Side-chain requirements of a nanobody against ribosomal protein bL21

The target is bL21, a protein of the large ribosomal subunit, from Solirubrobacter. The binder is a 122-residue nanobody, numbered sequentially rather than by an antibody scheme.

Target sequence: MSYAVIKTGGKQYRVIEGQTLLIERLPDDVGATVALQPLLLAADGADAVFEGDGLANASVQAEIVAHERGPKLRVFKFKPKRGYKRRTGHRQELTRIRITSIG

Starting nanobody: QVQLQESGGGLVQAGGSLRLSCAASGTIFYIINMGWYRQAPGKEREFVATIDDLGYTAYADSVKGRFTISRDNAKNTVYLQMNSLKPEDTAVYYCAVTLYLPDSSWGNDIYWGQGTQVTVSS

Predicted starting complex, target first:
């Protein structure tokens, strides 16, 4: 099974075919297919590829499933228990995607 | 920190049925996606079915109409009902979950179970 690592919205995601993810909001419409550039490709029994023509010619294809707000989060810096401004739920603007192919 | 416990595998005759279960436990904030993958001897691990937290499902073409995925969010458990089993369904079946990871440079990540053997005899 091949997997990839993608970077979008300042975060990294380990992805496999068929997976559903919540990533930072993309501008594309629901139903669109988008190509995401991998930072790394790997397959069982093969070395990871993170440079060169193999990676440059690779893509991660995904379908835009929905645009939504994520689950409520608490965002802590240095973990202050008394950060009362952050006790209300924070919900990020997210895009739900499904990985349709890697490679 | 996250553990996946698969069960329900075994030996069954062709045309038979099995129901796989996979329960997730440990430190879990939010499970986006739960799914099943399988690996037959000498082959690559392949996608079988997934279900997300909203109930959207996807199936590999080879199992459509025979397999049904469902989940119980209160129990963090995913199920795979496998009907009309064929010898080519023989494989180790792996549970996989996608967790949403707040406060991480990783937005989501995937966790795998140990696998459960399904053997379909003719």

The site on the target spans strands bearing Lys11 to Arg14, Gly18 to Leu22, Val65, Leu94, Arg96 and Arg98, together with loop residues including Met1, Ile16 and Pro71. All structures and effects described here are computed, not measured. Each variant mutates the current lead, initially the starting nanobody, and is compared with it.

1. D52T replaces a CDR2 aspartate that lies against target Thr20 and forms a salt bridge with target Arg96. The predicted affinity trails that of the current lead. No reliable binding mode emerges, plausibly because neutral threonine cannot pair with the arginine as a carboxylate does.

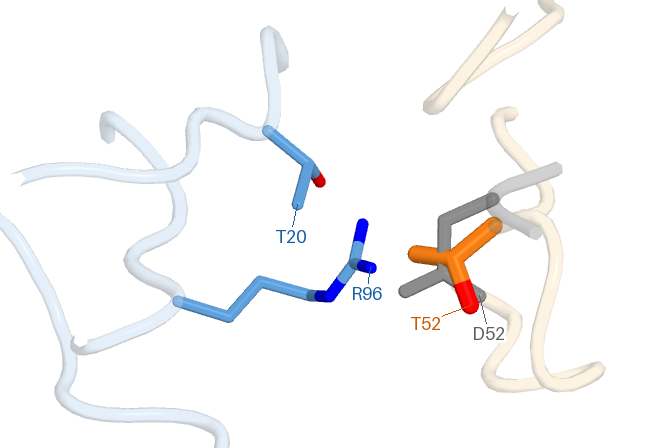
D52T near target Thr20 and Arg96, with the old side chain gray, the new one orange and target residues blue. These views use one predicted model apiece and draw its polar contacts as dashes; a bond that most other predictions lack is treated as absent in the text.

2. I32E+W106N+I110F alters three hydrophobic residues. In CDR1, Ile32 contacts target Thr20 and Leu22; in CDR3, Trp106 covers target Val5 and Gln12 to Arg14, while Ile110 meets Val15, Ile16 and Gln19. Modelled binding is reduced. Glu32 hydrogen-bonds to the target's Leu22 backbone, but Asn106 only grazes Gln12 and Phe110 misses Val15. Binder contacts with target Thr20 and Val65 also lapse, suggesting a looser fit that cannot be assigned to one mutation.

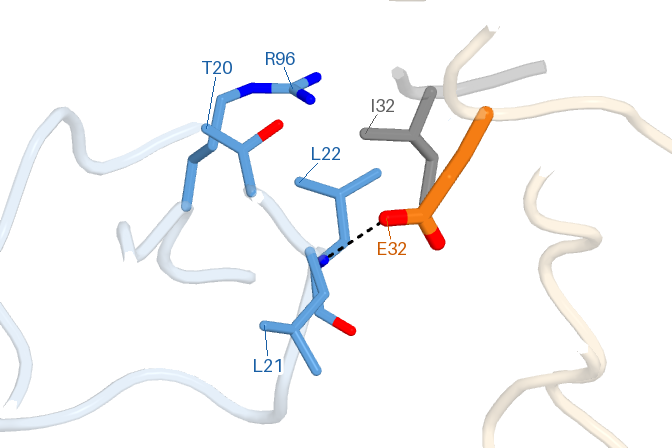
I32E beside target Thr20, Leu21, Leu22 and Arg96.

3. Y30V+N33L+Y100N changes CDR1 Tyr30 and Asn33, which touch target Pro71 and Thr20 respectively, and CDR3 Tyr100, which rests on target Leu22, Pro71, Leu73 and Leu94 and hydrogen-bonds to Gln92. Predicted binding appears greatly diminished, and the complex cannot be placed with confidence. Removing two aromatic rings from a hydrophobic patch is a likely cause, although Leu33 may contribute.

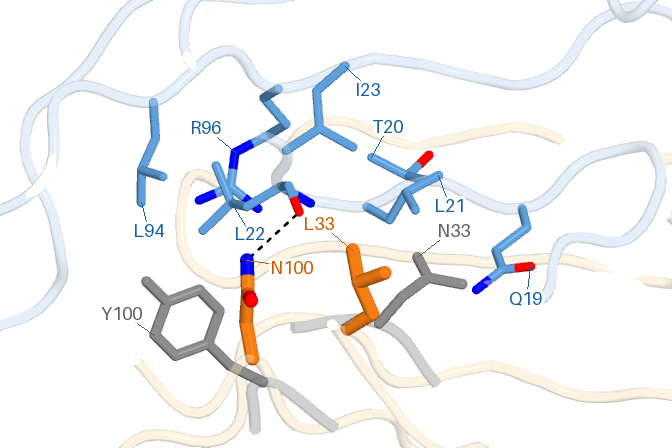
Y100N and N33L near target Gln19 to Ile23, Leu94 and Arg96.

4. D103F replaces a CDR3 aspartate that only brushes target Val75. The variant does essentially nothing to computed binding. Phe103 reaches target Leu73 and binder Asn108 gains contact with target Leu21, but this extra packing evidently counts for little, and the lead is retained.

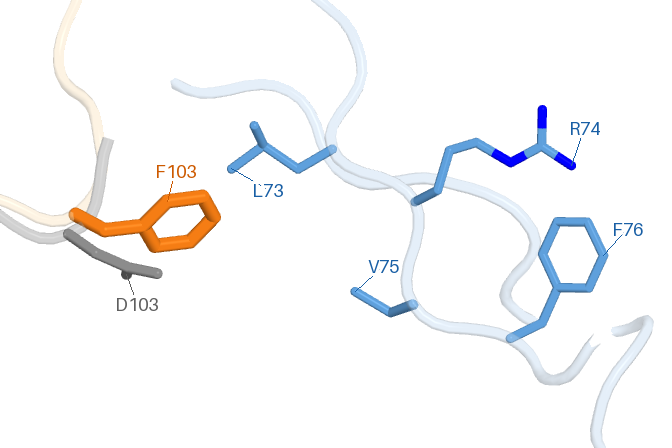
D103F beside target Leu73 to Phe76.

5. F29Y+T50D+W106F modifies CDR1 Phe29, which lies on target Pro71 and Leu73; CDR2 Thr50, which hydrogen-bonds to the target's Gly18 backbone; and Trp106, on the Gln12 strand. The expected affinity falls far below that of the current lead. No dependable pose is found, so the contributions are unresolved, though a charge placed against the target backbone could be costly.

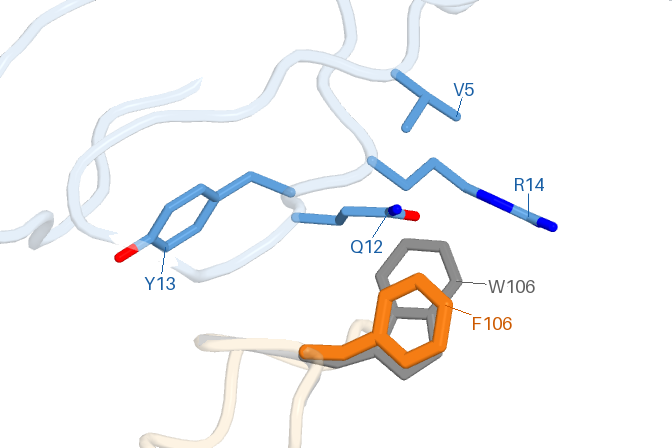
W106F near target Val5, Gln12, Tyr13 and Arg14.

6. D103N removes the charge from the aspartate at the fringe of target Val75. Modelled binding is about unchanged, and the lead stays. Asn103 makes no persistent target contact. With aspartate, phenylalanine and asparagine faring alike, this position seems peripheral.

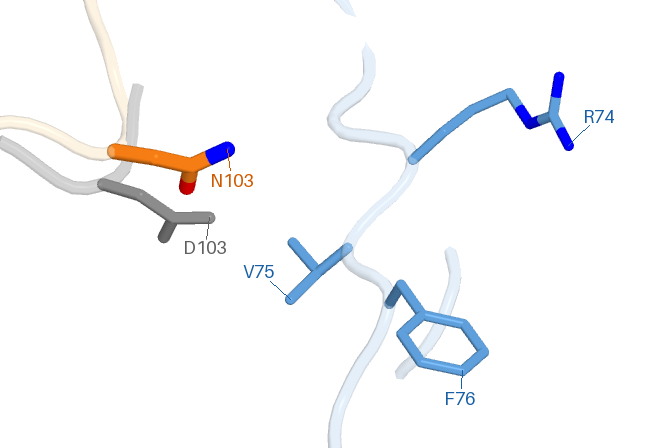
D103N near target Arg74, Val75 and Phe76.

7. W106F, on its own, shrinks the ring lying across target Val5, Gln12, Tyr13 and Arg14. Predicted binding appears enhanced, and this variant becomes the current lead. Phe106 contacts only Gln12, while binder Asp52 gains packing against target Arg96 and binder Ile110 against Arg14. The smaller ring may let the nanobody settle more closely elsewhere. The loss in variant 5 therefore probably involves F29Y, T50D or both.

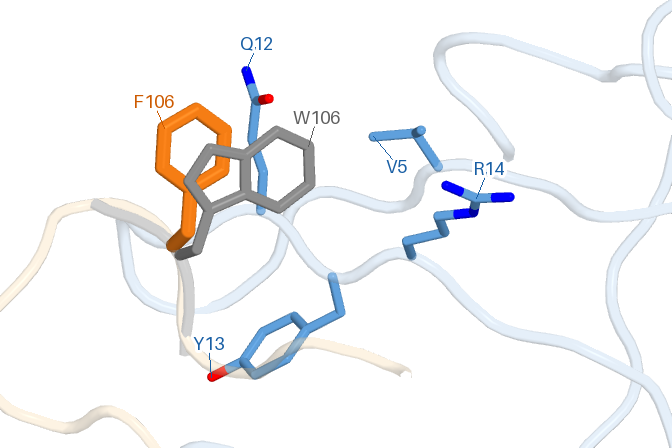
W106F against target Val5 and Gln12 to Arg14.

8. P102W replaces a CDR3 proline that touches target Leu73 and hydrogen-bonds through its backbone to target Lys11. The mutation reduces computed binding. Trp102 merely skims Leu73 and Gln92, the Lys11 bond disappears, and some packing on target Arg96 and Met1 is lost. Proline's rigidity probably holds the loop in a useful shape.

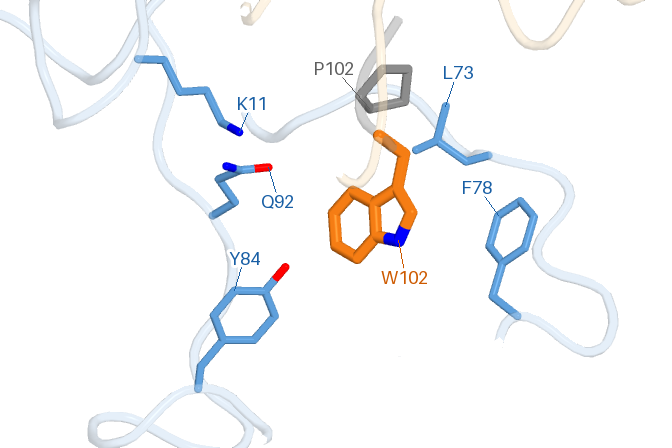
P102W among target Lys11, Leu73, Phe78, Tyr84 and Gln92.

9. S104G removes the side chain of a CDR3 serine whose backbone hydrogen-bonds to target Lys11. The predicted affinity roughly equals that of the current lead, which is kept. Gly104 sits lightly against target Leu73. The loop gives up contacts with target Lys11 and Gln12, while binder Asn108 gains a backbone hydrogen bond to target Gln19, perhaps in compensation.

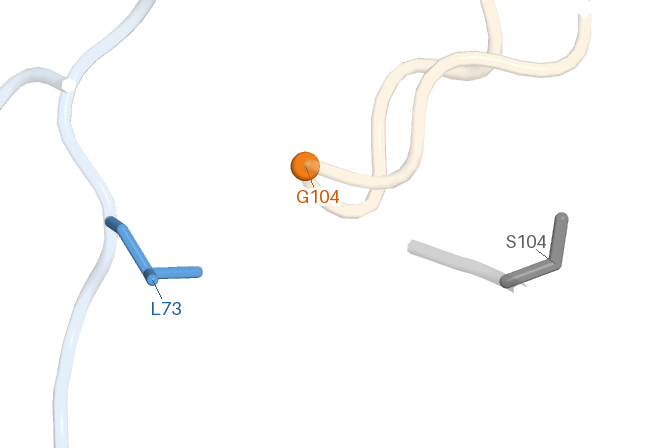
S104G near target Leu73, with the old binder laid onto the new pose.

10. T50F puts an aromatic ring in place of the CDR2 threonine, which in this lead just reaches target Gly18. Modelled binding is sharply reduced, with no credible pose. The binder probably passes too close to the target backbone here to accommodate a ring.

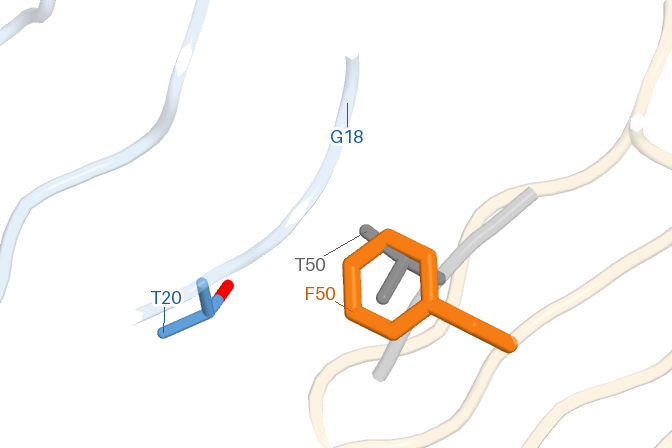
T50F beside target Gly18 and Thr20.

11. S104Q lengthens the serine that is backbone-bonded to target Lys11. Predicted binding appears diminished, though this is uncertain. Gln104 retains only marginal contact with Lys11. Since glycine also loses that bond without evident cost, the contacts do not explain the result.

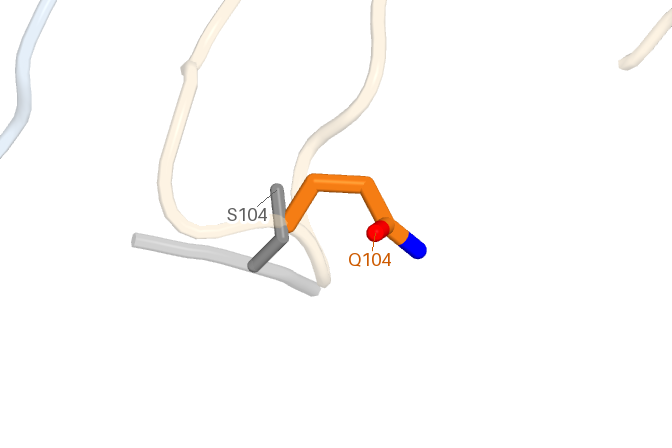
S104Q, with no target residue close enough to be drawn.

12. N33D+M34E+I110T changes Asn33, against target Thr20; its CDR1 neighbour Met34, which has no stable target contact; and Ile110, against target Arg14 to Ile16 and Gln19. The variant improves computed binding and becomes the current lead. Asp33 hydrogen-bonds to both the backbone and side chain of Thr20, Thr110 hydrogen-bonds to Gln19, and Glu34 makes no lasting contact. Framework Glu44 also loses its like-charge approach to target Asp44. The new bonds plausibly outweigh the packing surrendered, but no mutation is isolated.

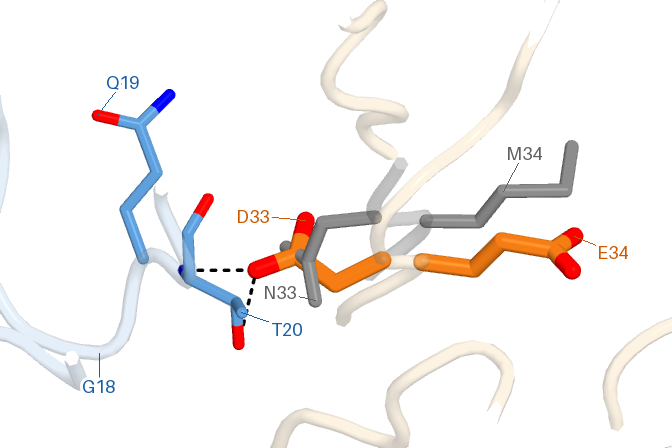
N33D and M34E near target Gly18, Gln19 and Thr20.

13. D52E adds one methylene to the aspartate that touches target Thr20 and pairs with Arg96. The expected affinity trails that of the current lead by a wide margin. Glu52 keeps the salt bridge but leaves Thr20. Taken with D52T, this suggests that the position needs both the charge and the short reach of aspartate.

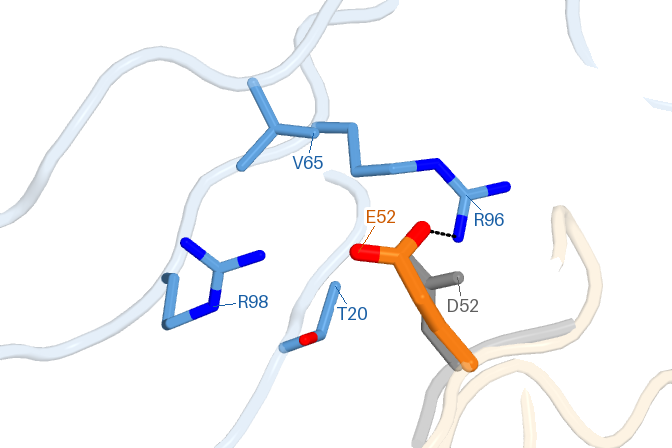
D52E among target Thr20, Val65, Arg96 and Arg98.

14. D53W replaces the second CDR2 aspartate salt-bridged to target Arg96. Modelled binding is much reduced, and no trustworthy pose results. Loss of the charge pair, the bulk of the indole, or both could be responsible.

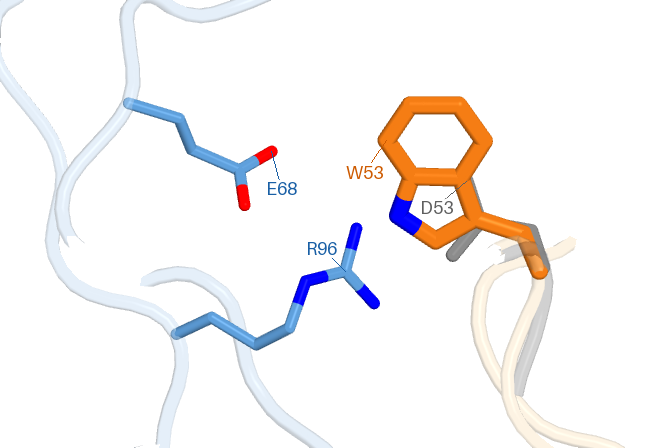
D53W near target Glu68 and Arg96, with the variant laid onto the earlier design's pose.

15. Y30F+T98D+S104H alters Tyr30, on target Pro71; CDR3 Thr98, which touches and hydrogen-bonds to target Gln19; and Ser104, now scarcely touching target Lys11. Predicted binding appears severely diminished, leaving the pose undetermined. Burying another carboxylate near Gln19 may be unfavorable, but the mutations cannot be separated.

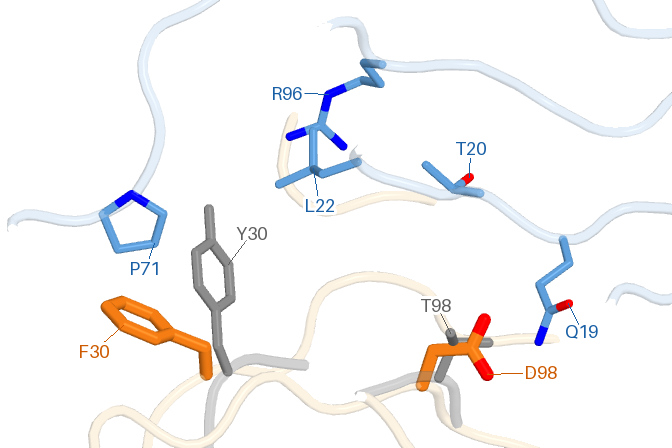
Y30F and T98D near target Gln19, Thr20, Leu22 and Pro71, with the variant laid onto the earlier design's pose.

16. D33Y+D53G+S104V replaces Asp33, hydrogen-bonded to target Thr20; Asp53, paired with target Arg96; and Ser104, at the edge of target Lys11. The variant greatly reduces computed binding and yields no convincing complex. Removing two polar anchors at once is a plausible explanation, with individual shares unknown.

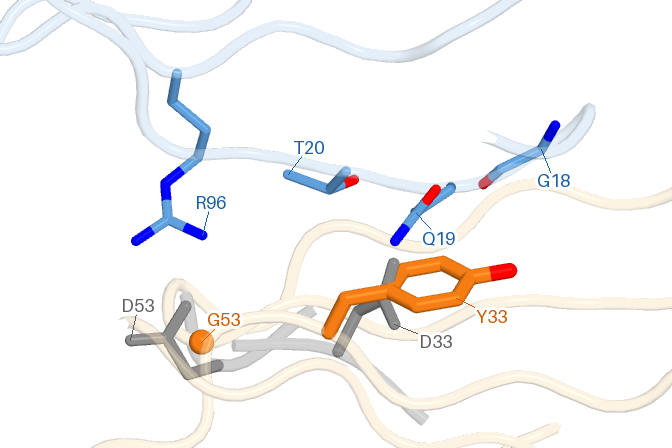
D33Y and D53G near target Gly18 to Thr20 and Arg96.

The best design overall is variant 12, carrying N33D+M34E+I110T together with the earlier W106F. Its predicted binding far exceeds that of the starting nanobody, although its modelled interface is only moderately confident.

Final nanobody: QVQLQESGGGLVQAGGSLRLSCAASGTIFYIIDEGWYRQAPGKEREFVATIDDLGYTAYADSVKGRFTISRDNAKNTVYLQMNSLKPEDTAVYYCAVTLYLPDSSFGNDTYWGQGTQVTVSS

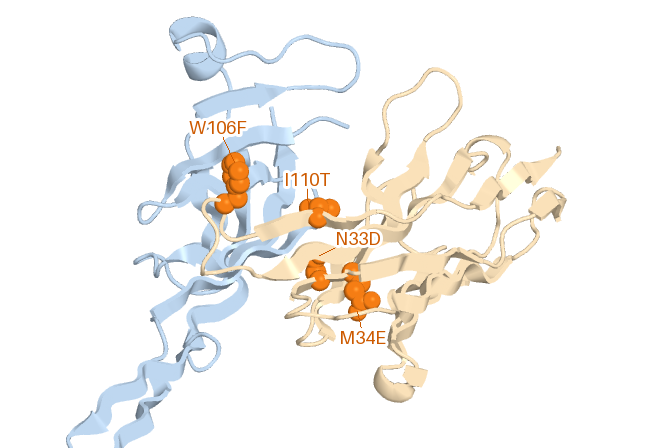
The final complex, with the target pale blue, the binder pale orange and side chains that differ from the start as orange spheres.

Against this target, the predictions favor short polar side chains along the strand from Gly18 to Thr20: binder Thr50 at Gly18, Thr98 and Thr110 at Gln19, and Asp33 at Thr20. Target Arg96 is best served by binder Asp52 and Asp53. Hydrophobic cover comes from binder Tyr30, Ile32 and Tyr100 over the patch formed by target Leu22, Pro71 and Leu94, and from framework Tyr37 and Trp112 on target Ile16. Support for positions 30, 32, 33, 98, 100 and 110 rests on contacts and combined mutations, and is correspondingly weaker.

In CDR3, the models prefer proline at 102 and phenylalanine over tryptophan at 106, while position 103 tolerates varied chemistry and 104 accepts serine or glycine. They disfavor large rings at 50, 53 and 102, and either lengthening or neutralizing Asp52. Precise polar fit appears to matter more here than added bulk.